# Editing a nanobody against a gammaproteobacterial cytoplasmic protein

The target is a putative cytoplasmic protein from Gammaproteobacteria, possibly just one domain of it. The site is a mostly helical surface where charged side chains surround a tryptophan, a leucine and a cysteine. The binder is a 116-residue nanobody (VHH). All structures and binding outcomes here are computed rather than measured.

Target sequence: MSIQLKRIYDPVADNDGRRVLVDGMWPRGVKKADAALDDWYKSVAPSSDLRRWFGHDRDRWKKFCDCYRAELDASDNDDLVALREIVADQDVTLLFAARDTECNHAVVLKSWLEGAHERSAAHR

Starting nanobody: EVQLVESGGGLVQPGRSLTLSCAASGFTITNKIMGWYRQAPGKQRELVAAIYKTVSLYADSVKGRFTISRDNAKNSIYLQMNSLRPEDTALYYCAAFRAEDDSYYWGQGTQVTVSS

Numbering runs sequentially along each chain and follows no antibody scheme. At the start, the binder's Ile33 (CDR1), Ala50 and Leu57 (CDR2), and Phe97 and Tyr104 (CDR3) all meet target Trp53. Binder Tyr52 hydrogen-bonds to target Ser47 and Glu71, while binder Lys32 and Asp102 form salt bridges with target Asp49 and Arg52, respectively.

Every edit is on the binder. Each step is built on, and compared with, the best variant so far, which I'll call the working design.

## Step 1: Phe97Ile

Per the model, Phe97Ile moves binding downward. In CDR3, the phenylalanine lies against target Arg52 and Trp53, both of which offer flat groups that suit an aromatic ring. The isoleucine variant cannot be placed reliably. Isoleucine is hydrophobic too, so the loss probably comes from its shorter, branched shape. Phe97 stays.

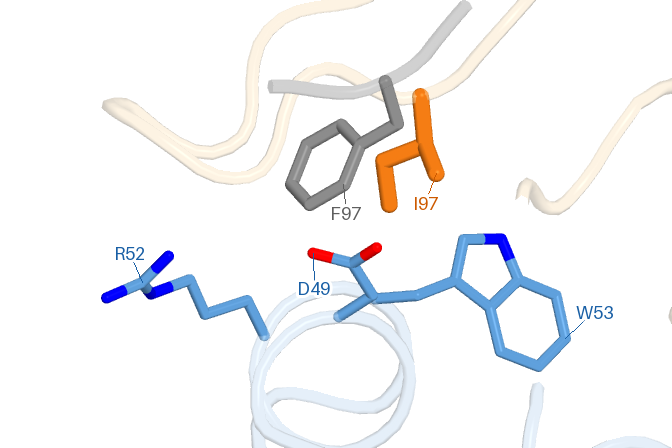
Phe97Ile with target Asp49, Arg52 and Trp53, showing the old side chain in gray, the new one in orange and target residues in blue. Only one of the repeated predictions is pictured each time, with dashes for its possible hydrogen bonds; the discussion ignores those that don't recur across predictions.

## Step 2: Asn31Phe, Val55Ala and Leu57Arg

The variant with Asn31Phe, Val55Ala and Leu57Arg is predicted to engage the target less strongly than the working design. Before the edits, Asn31 in CDR1 only grazes target Asp49. In CDR2, Val55 rests on target Asp66 and Cys67, and Leu57 on target Trp53 and Lys63.

No trustworthy pose emerges afterward. Alanine may leave a gap, and arginine would bring positive charge near a lysine, but the three effects can't be separated. None of the edits is kept.

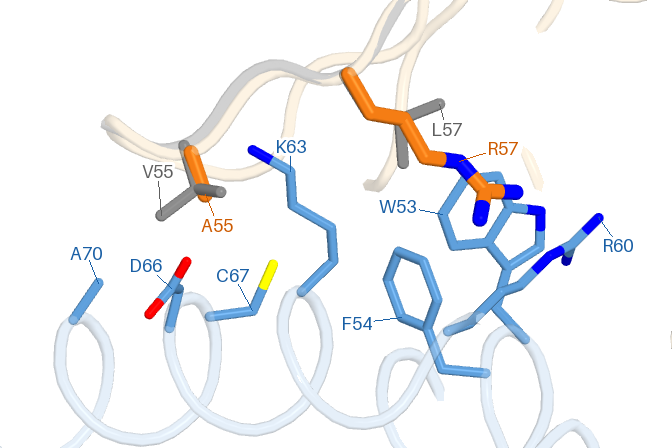
Leu57Arg and Val55Ala, laid onto the earlier design's pose, with target residues including Trp53, Lys63, Asp66 and Cys67.

## Step 3: Phe97Asp

For Phe97Asp, computed affinity is lower than the working design's. You might hope for a salt bridge with target Arg52, but the model finds no convincing arrangement. The edit removes the ring that covers target Arg52 and Trp53 and puts a small, strongly hydrated charge in its place. Together with step 1, this suggests a need for broad aromatic surface, and Phe97 remains.

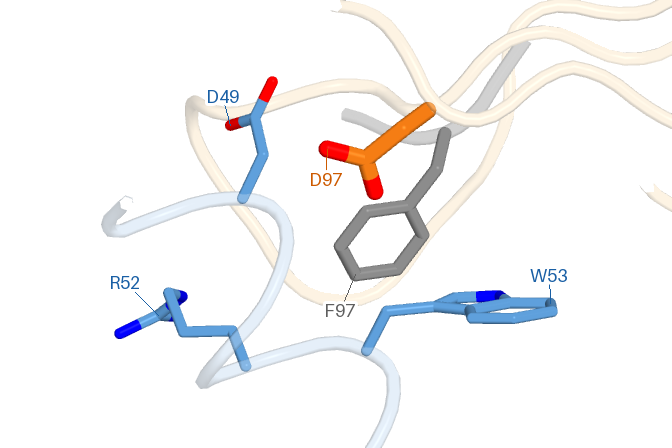
Phe97Asp, laid onto the earlier design's pose, with target Asp49, Arg52 and Trp53.

## Step 4: Val55Ile

Carrying Val55Ile, the binder is expected to attach less firmly. Valine sits against target Asp66 and Cys67, and although isoleucine adds just one carbon, the docking becomes uncertain. My reading is that there is little spare room between this part of CDR2 and the target helix. Valine is retained.

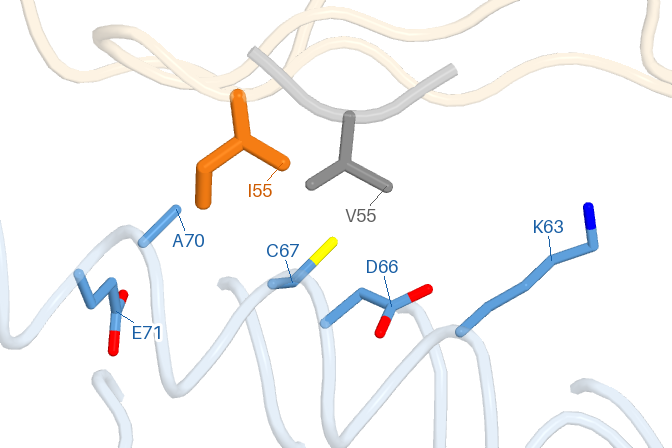
Val55Ile with target Lys63, Asp66, Cys67, Ala70 and Glu71.

## Step 5: Ile33Leu

Incorporating Ile33Leu reduces predicted affinity. Ile33 is CDR1's contact with target Trp53, and the leucine version gives no dependable structure to compare. The two side chains are isomers with similar hydrophobicity, so the position of the branch likely matters, either for meeting the indole or for supporting the loop. The edit is dropped.

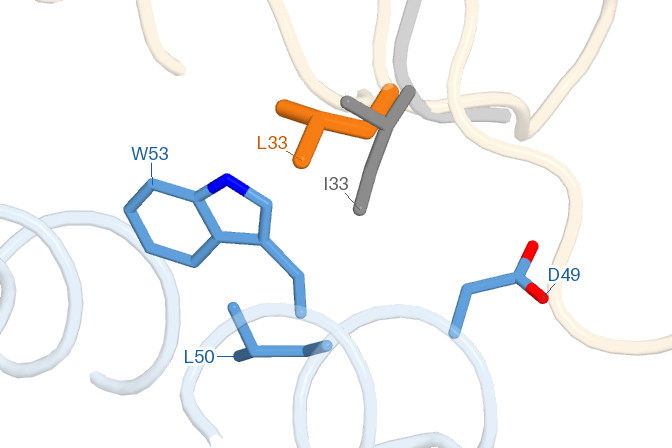
Ile33Leu with target Asp49, Leu50 and Trp53.

## Step 6: Ala99Lys

Placed in the working design, Ala99Lys seems unfavorable to modelled binding. This CDR3 alanine touches target Asp49, and its backbone hydrogen-bonds to target Arg52. Lysine could in principle pair with the aspartate, but the variant has no well-defined pose. A long, positive side chain may crowd that close backbone approach or repel the arginine. Ala99 stays.

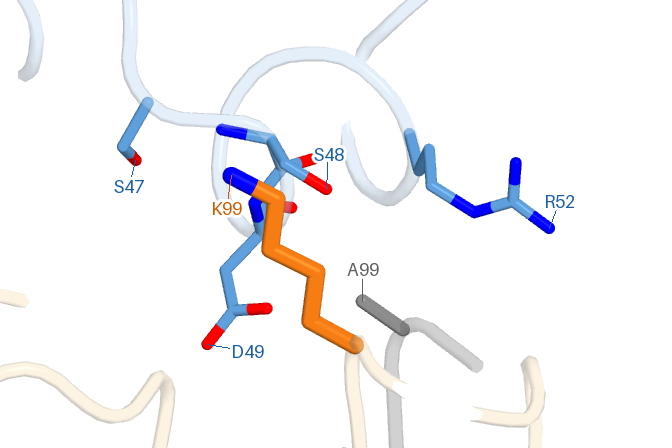
Ala99Lys, laid onto the earlier design's pose, with target Ser47, Ser48, Asp49 and Arg52.

## Step 7: Leu57Phe

Modelled binding moves upward with Leu57Phe. The phenylalanine meets the same target residues as the leucine, Trp53 and Lys63, so the gain plausibly reflects a better fit. A ring offers more surface to both the indole and the hydrocarbon stem of the lysine.

Elsewhere, binder Tyr104 loses its hydrogen bond to target Trp53, yet the variant still comes out ahead. Phe57 joins the working design.

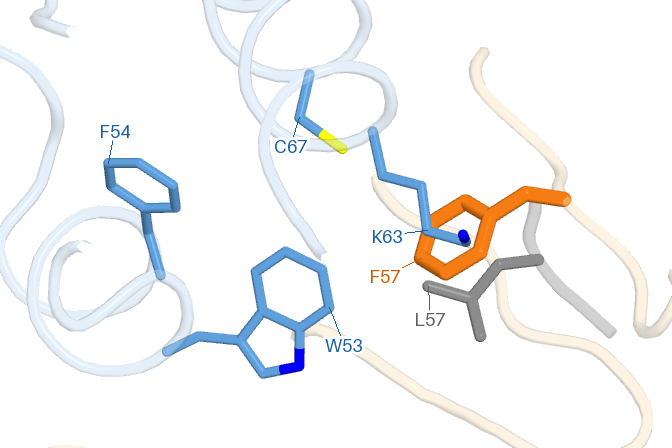
Leu57Phe with target Trp53, Phe54, Lys63 and Cys67.

## Step 8: Asn31Arg

The Asn31Arg variant is predicted to engage the target about as strongly as the working design. Asparagine and arginine both just brush target Asp49, and no salt bridge appears. Having an opposite charge in the neighborhood apparently isn't enough at this edge of the interface. The working design keeps its asparagine.

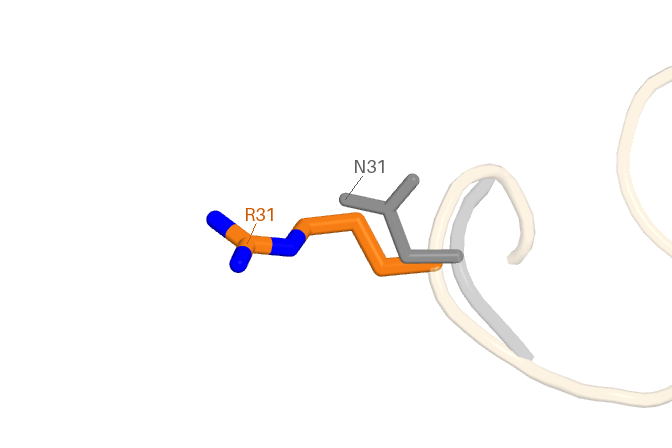
Asn31Arg, with no target residue close enough to be drawn.

## Step 9: Asn31Arg, Lys53Arg and Asp102Glu

With Asn31Arg, Lys53Arg and Asp102Glu together, computed affinity is higher. Binder Arg31 again only skims target Asp49, and binder Arg53 in CDR2 lies on target Ala70 and Glu71, as the lysine does. The visible change is in CDR3: Asp102 by now hardly reaches target Arg52, whereas the longer Glu102 settles against it.

That extra reach is a tempting explanation, but arginine's broad head group at position 53 could also help. Only Asn31Arg has been tried alone, without effect, so no single edit gets the credit. All three carry forward.

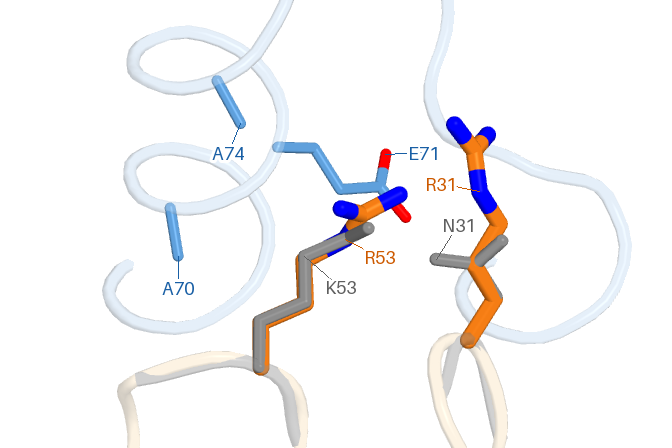
Lys53Arg and Asn31Arg with target Ala70, Glu71 and Ala74.

## Step 10: Lys32Arg

With Lys32Arg, the binder is predicted to hold the target less firmly. Lys32 in CDR1 makes a salt bridge with target Asp49, while arginine keeps no consistent target contact at all. Since the charge is unchanged, the pairing probably depends on lysine's length and compact tip. Lys32 is retained.

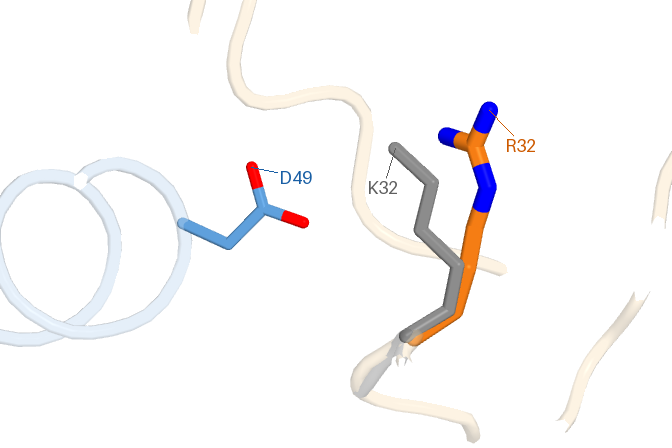
Lys32Arg with target Asp49.

## Step 11: Val55Thr

Introducing Val55Thr sharply reduces expected affinity. Threonine has nearly the shape of valine but trades a methyl for a hydroxyl, right where the side chain meets target Asp66 and Cys67. The model can no longer place the binder with confidence. Burying a hydroxyl without a good partner is a likely cost, and with step 4 this suggests that both size and polarity matter. Val55 stays.

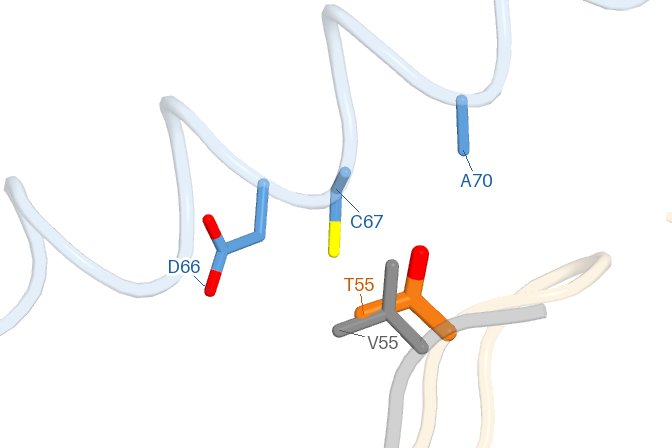
Val55Thr with target Asp66, Cys67 and Ala70.

## Step 12: Glu102Gln

Glu102Gln appears to make little difference to predicted binding. Glutamate rests against target Arg52, while glutamine makes only a glancing contact. Losing the charge and some contact at no clear cost argues against an essential ion pair here, and it cautions against attributing step 9 to one. The working design keeps Glu102.

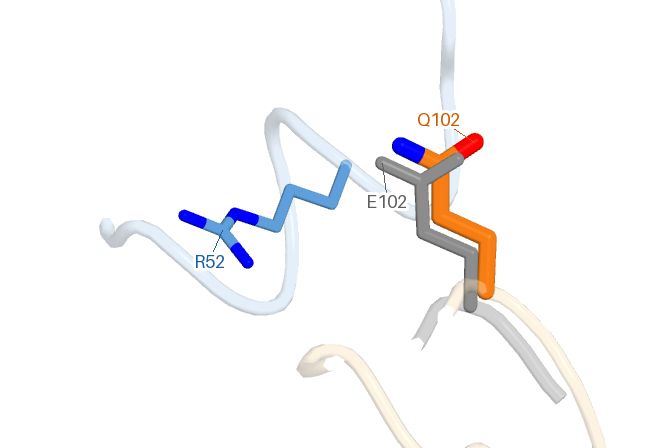
Glu102Gln with target Arg52.

## Step 13: Phe57Leu

Per the model, binding falls steeply after Phe57Leu. Leucine still reaches target Trp53 and Lys63, so the contact partners alone don't explain the size of the drop. This reverses step 7 in a newer background and agrees with it: the larger ring seems to fill the space better. Phe57 is kept.

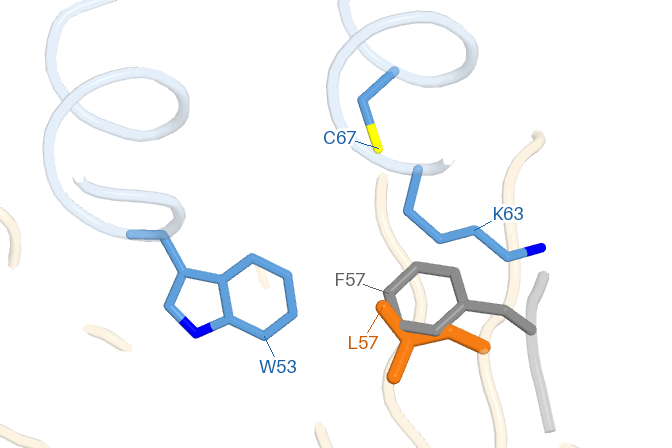
Phe57Leu with target Trp53, Lys63 and Cys67.

## Step 14: Tyr52Leu

The Tyr52Leu variant is computed to engage the target far less strongly. Binder Tyr52 in CDR2 does two jobs, hydrogen-bonding to target Ser47 and Glu71 while nestling against target Leu50, Cys67 and Glu71. The leucine variant yields no reliable complex. Its side chain can't hydrogen-bond and lacks the ring's reach, and either shortfall could contribute. The edit is discarded.

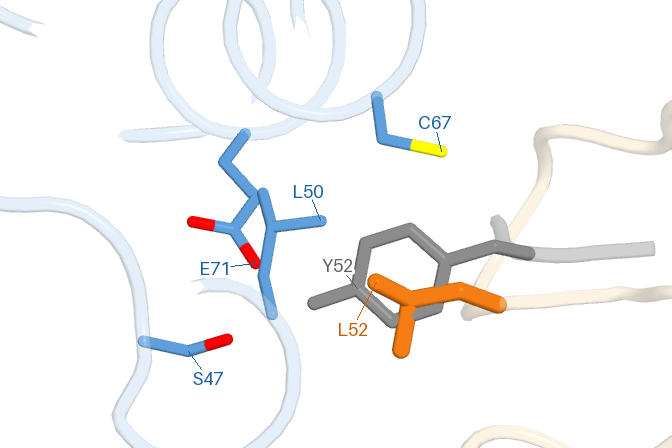
Tyr52Leu with target Ser47, Leu50, Cys67 and Glu71.

## Step 15: Arg31Phe

For Arg31Phe, predicted affinity is lower than the working design's. Both residues make only marginal contact with target Asp49, so the contacts offer no explanation. Since asparagine and arginine perform alike here, this peripheral position may simply favor a polar side chain. Arg31 remains.

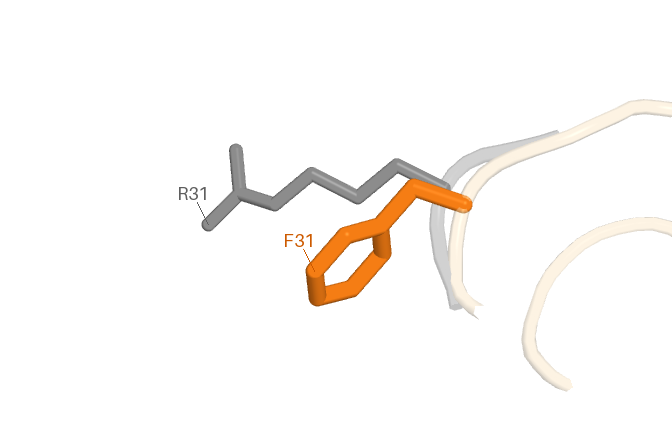
Arg31Phe, with no target residue near enough to be shown.

## Step 16: Phe57Trp

Carrying Phe57Trp, the binder is expected to attach more firmly. Tryptophan keeps the contacts with target Trp53 and Lys63 and extends to target Cys67, which binder Tyr52 and Val55 also touch. The progression from leucine through phenylalanine to tryptophan suggests room for a broad aromatic group that bridges these parts of the site. Trp57 enters the working design.

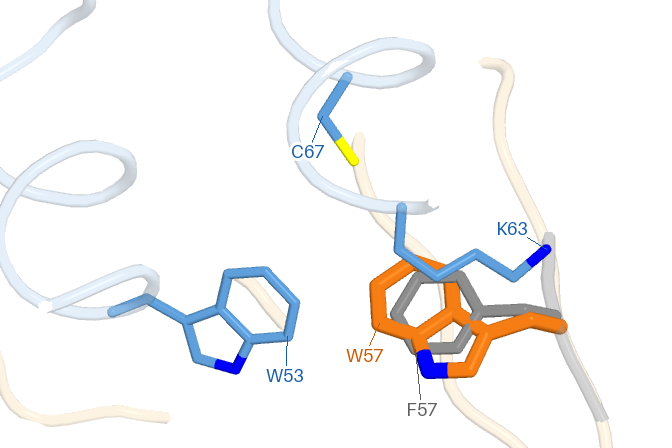
Phe57Trp with target Trp53, Lys63 and Cys67.

## Step 17: Tyr52Asn, Val55Met and Trp57Glu

Incorporating Tyr52Asn, Val55Met and Trp57Glu greatly reduces modelled affinity. All three original residues contact target Cys67, and with them replaced the pose is unresolved. Asparagine is probably too short to reproduce tyrosine's hydrogen bonds, methionine may overfill valine's space, and glutamate puts a charge where a ring meets target Trp53. How the loss divides among them is unknown, and none is kept.

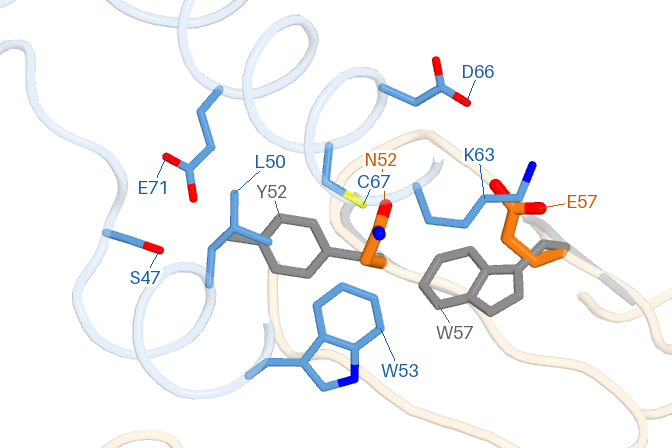
Tyr52Asn and Trp57Glu, laid onto the earlier design's pose, with target residues including Ser47, Trp53, Lys63, Cys67 and Glu71.

## Step 18: Tyr104Ile

In the working design, Tyr104Ile looks unfavorable to predicted binding. At this stage the CDR3 tyrosine only lightly touches target Trp53 and Arg60, and isoleucine makes no lasting contact. Such faint contacts hardly account for the result, so the ring may also help to shape CDR3. Tyr104 stays.

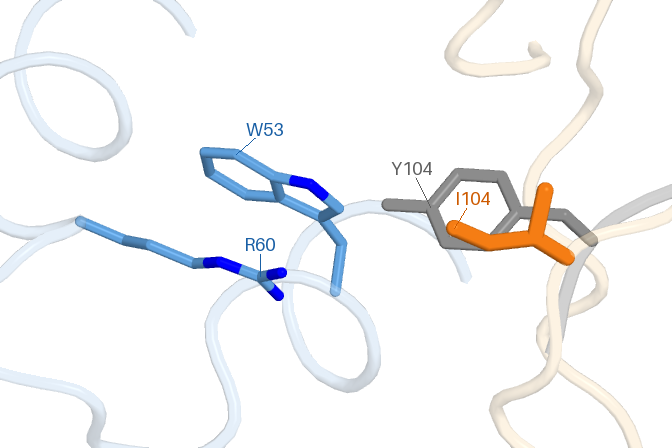
Tyr104Ile with target Trp53 and Arg60.

## Step 19: Lys32Glu, Tyr52His and Phe97Leu

After Lys32Glu, Tyr52His and Phe97Leu, computed binding drops a long way. There is no credible pose, so the reasoning rests on the old contacts. Glutamate turns the salt bridge with target Asp49 into a likely repulsion, histidine may fall short of target Ser47 and Glu71, and leucine removes the ring beside target Arg52 and Trp53. Any of these could contribute, and the working design is unchanged.

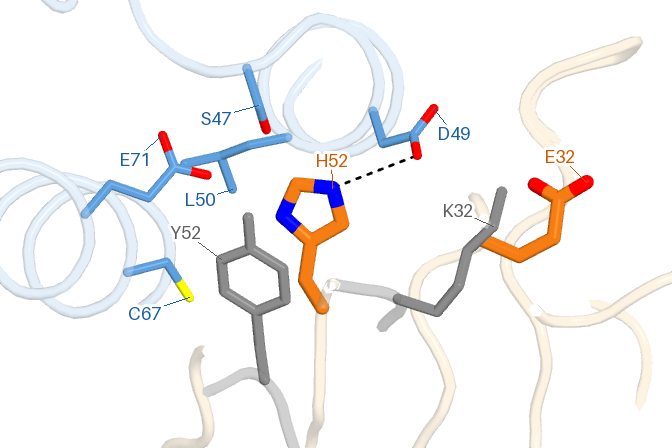
Tyr52His and Lys32Glu with target Ser47, Asp49, Leu50, Cys67 and Glu71.

## The final design

The best design overall is the one from step 16, which is predicted to bind far better than the start and has a confidently modelled interface. It carries Asn31Arg, Lys53Arg, Leu57Trp (by way of phenylalanine) and Asp102Glu.

Final nanobody: EVQLVESGGGLVQPGRSLTLSCAASGFTITRKIMGWYRQAPGKQRELVAAIYRTVSWYADSVKGRFTISRDNAKNSIYLQMNSLRPEDTALYYCAAFRAEDESYYWGQGTQVTVSS

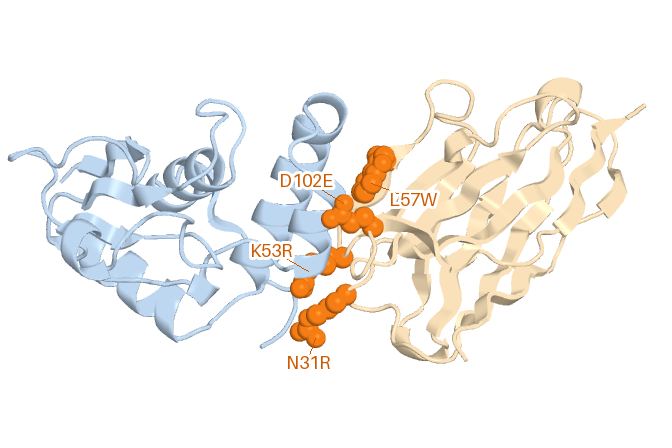
The whole final complex, with the target in pale blue, the binder in pale orange and the side chains that differ from the start as orange spheres.

## What this target wants from a binder

The predictions favor close aromatic and hydrophobic packing around target Trp53 and Cys67. On the binder, that means a large aromatic at position 57, with tryptophan the best of those tried, plus phenylalanine at 97, isoleucine at 33 and valine at 55. Binder Tyr52 ties this packing to hydrogen bonds with target Ser47 and Glu71.

Around that core, they favor binder Lys32 paired with target Asp49, a small Ala99 whose backbone can reach target Arg52, and tyrosine at 104. Binder Arg31, Arg53 and Glu102 help as a set, though asparagine at 31 or glutamine at 102 does about as well where tested.

On this evidence, avoid shrinking the rings at binder positions 52, 57 and 97, adding bulk or polarity at 55, or placing lysine at 99 or phenylalanine at 31. Don't assume a conservative swap is safe, either: Ile33Leu, Val55Ile and Lys32Arg all weaken predicted binding.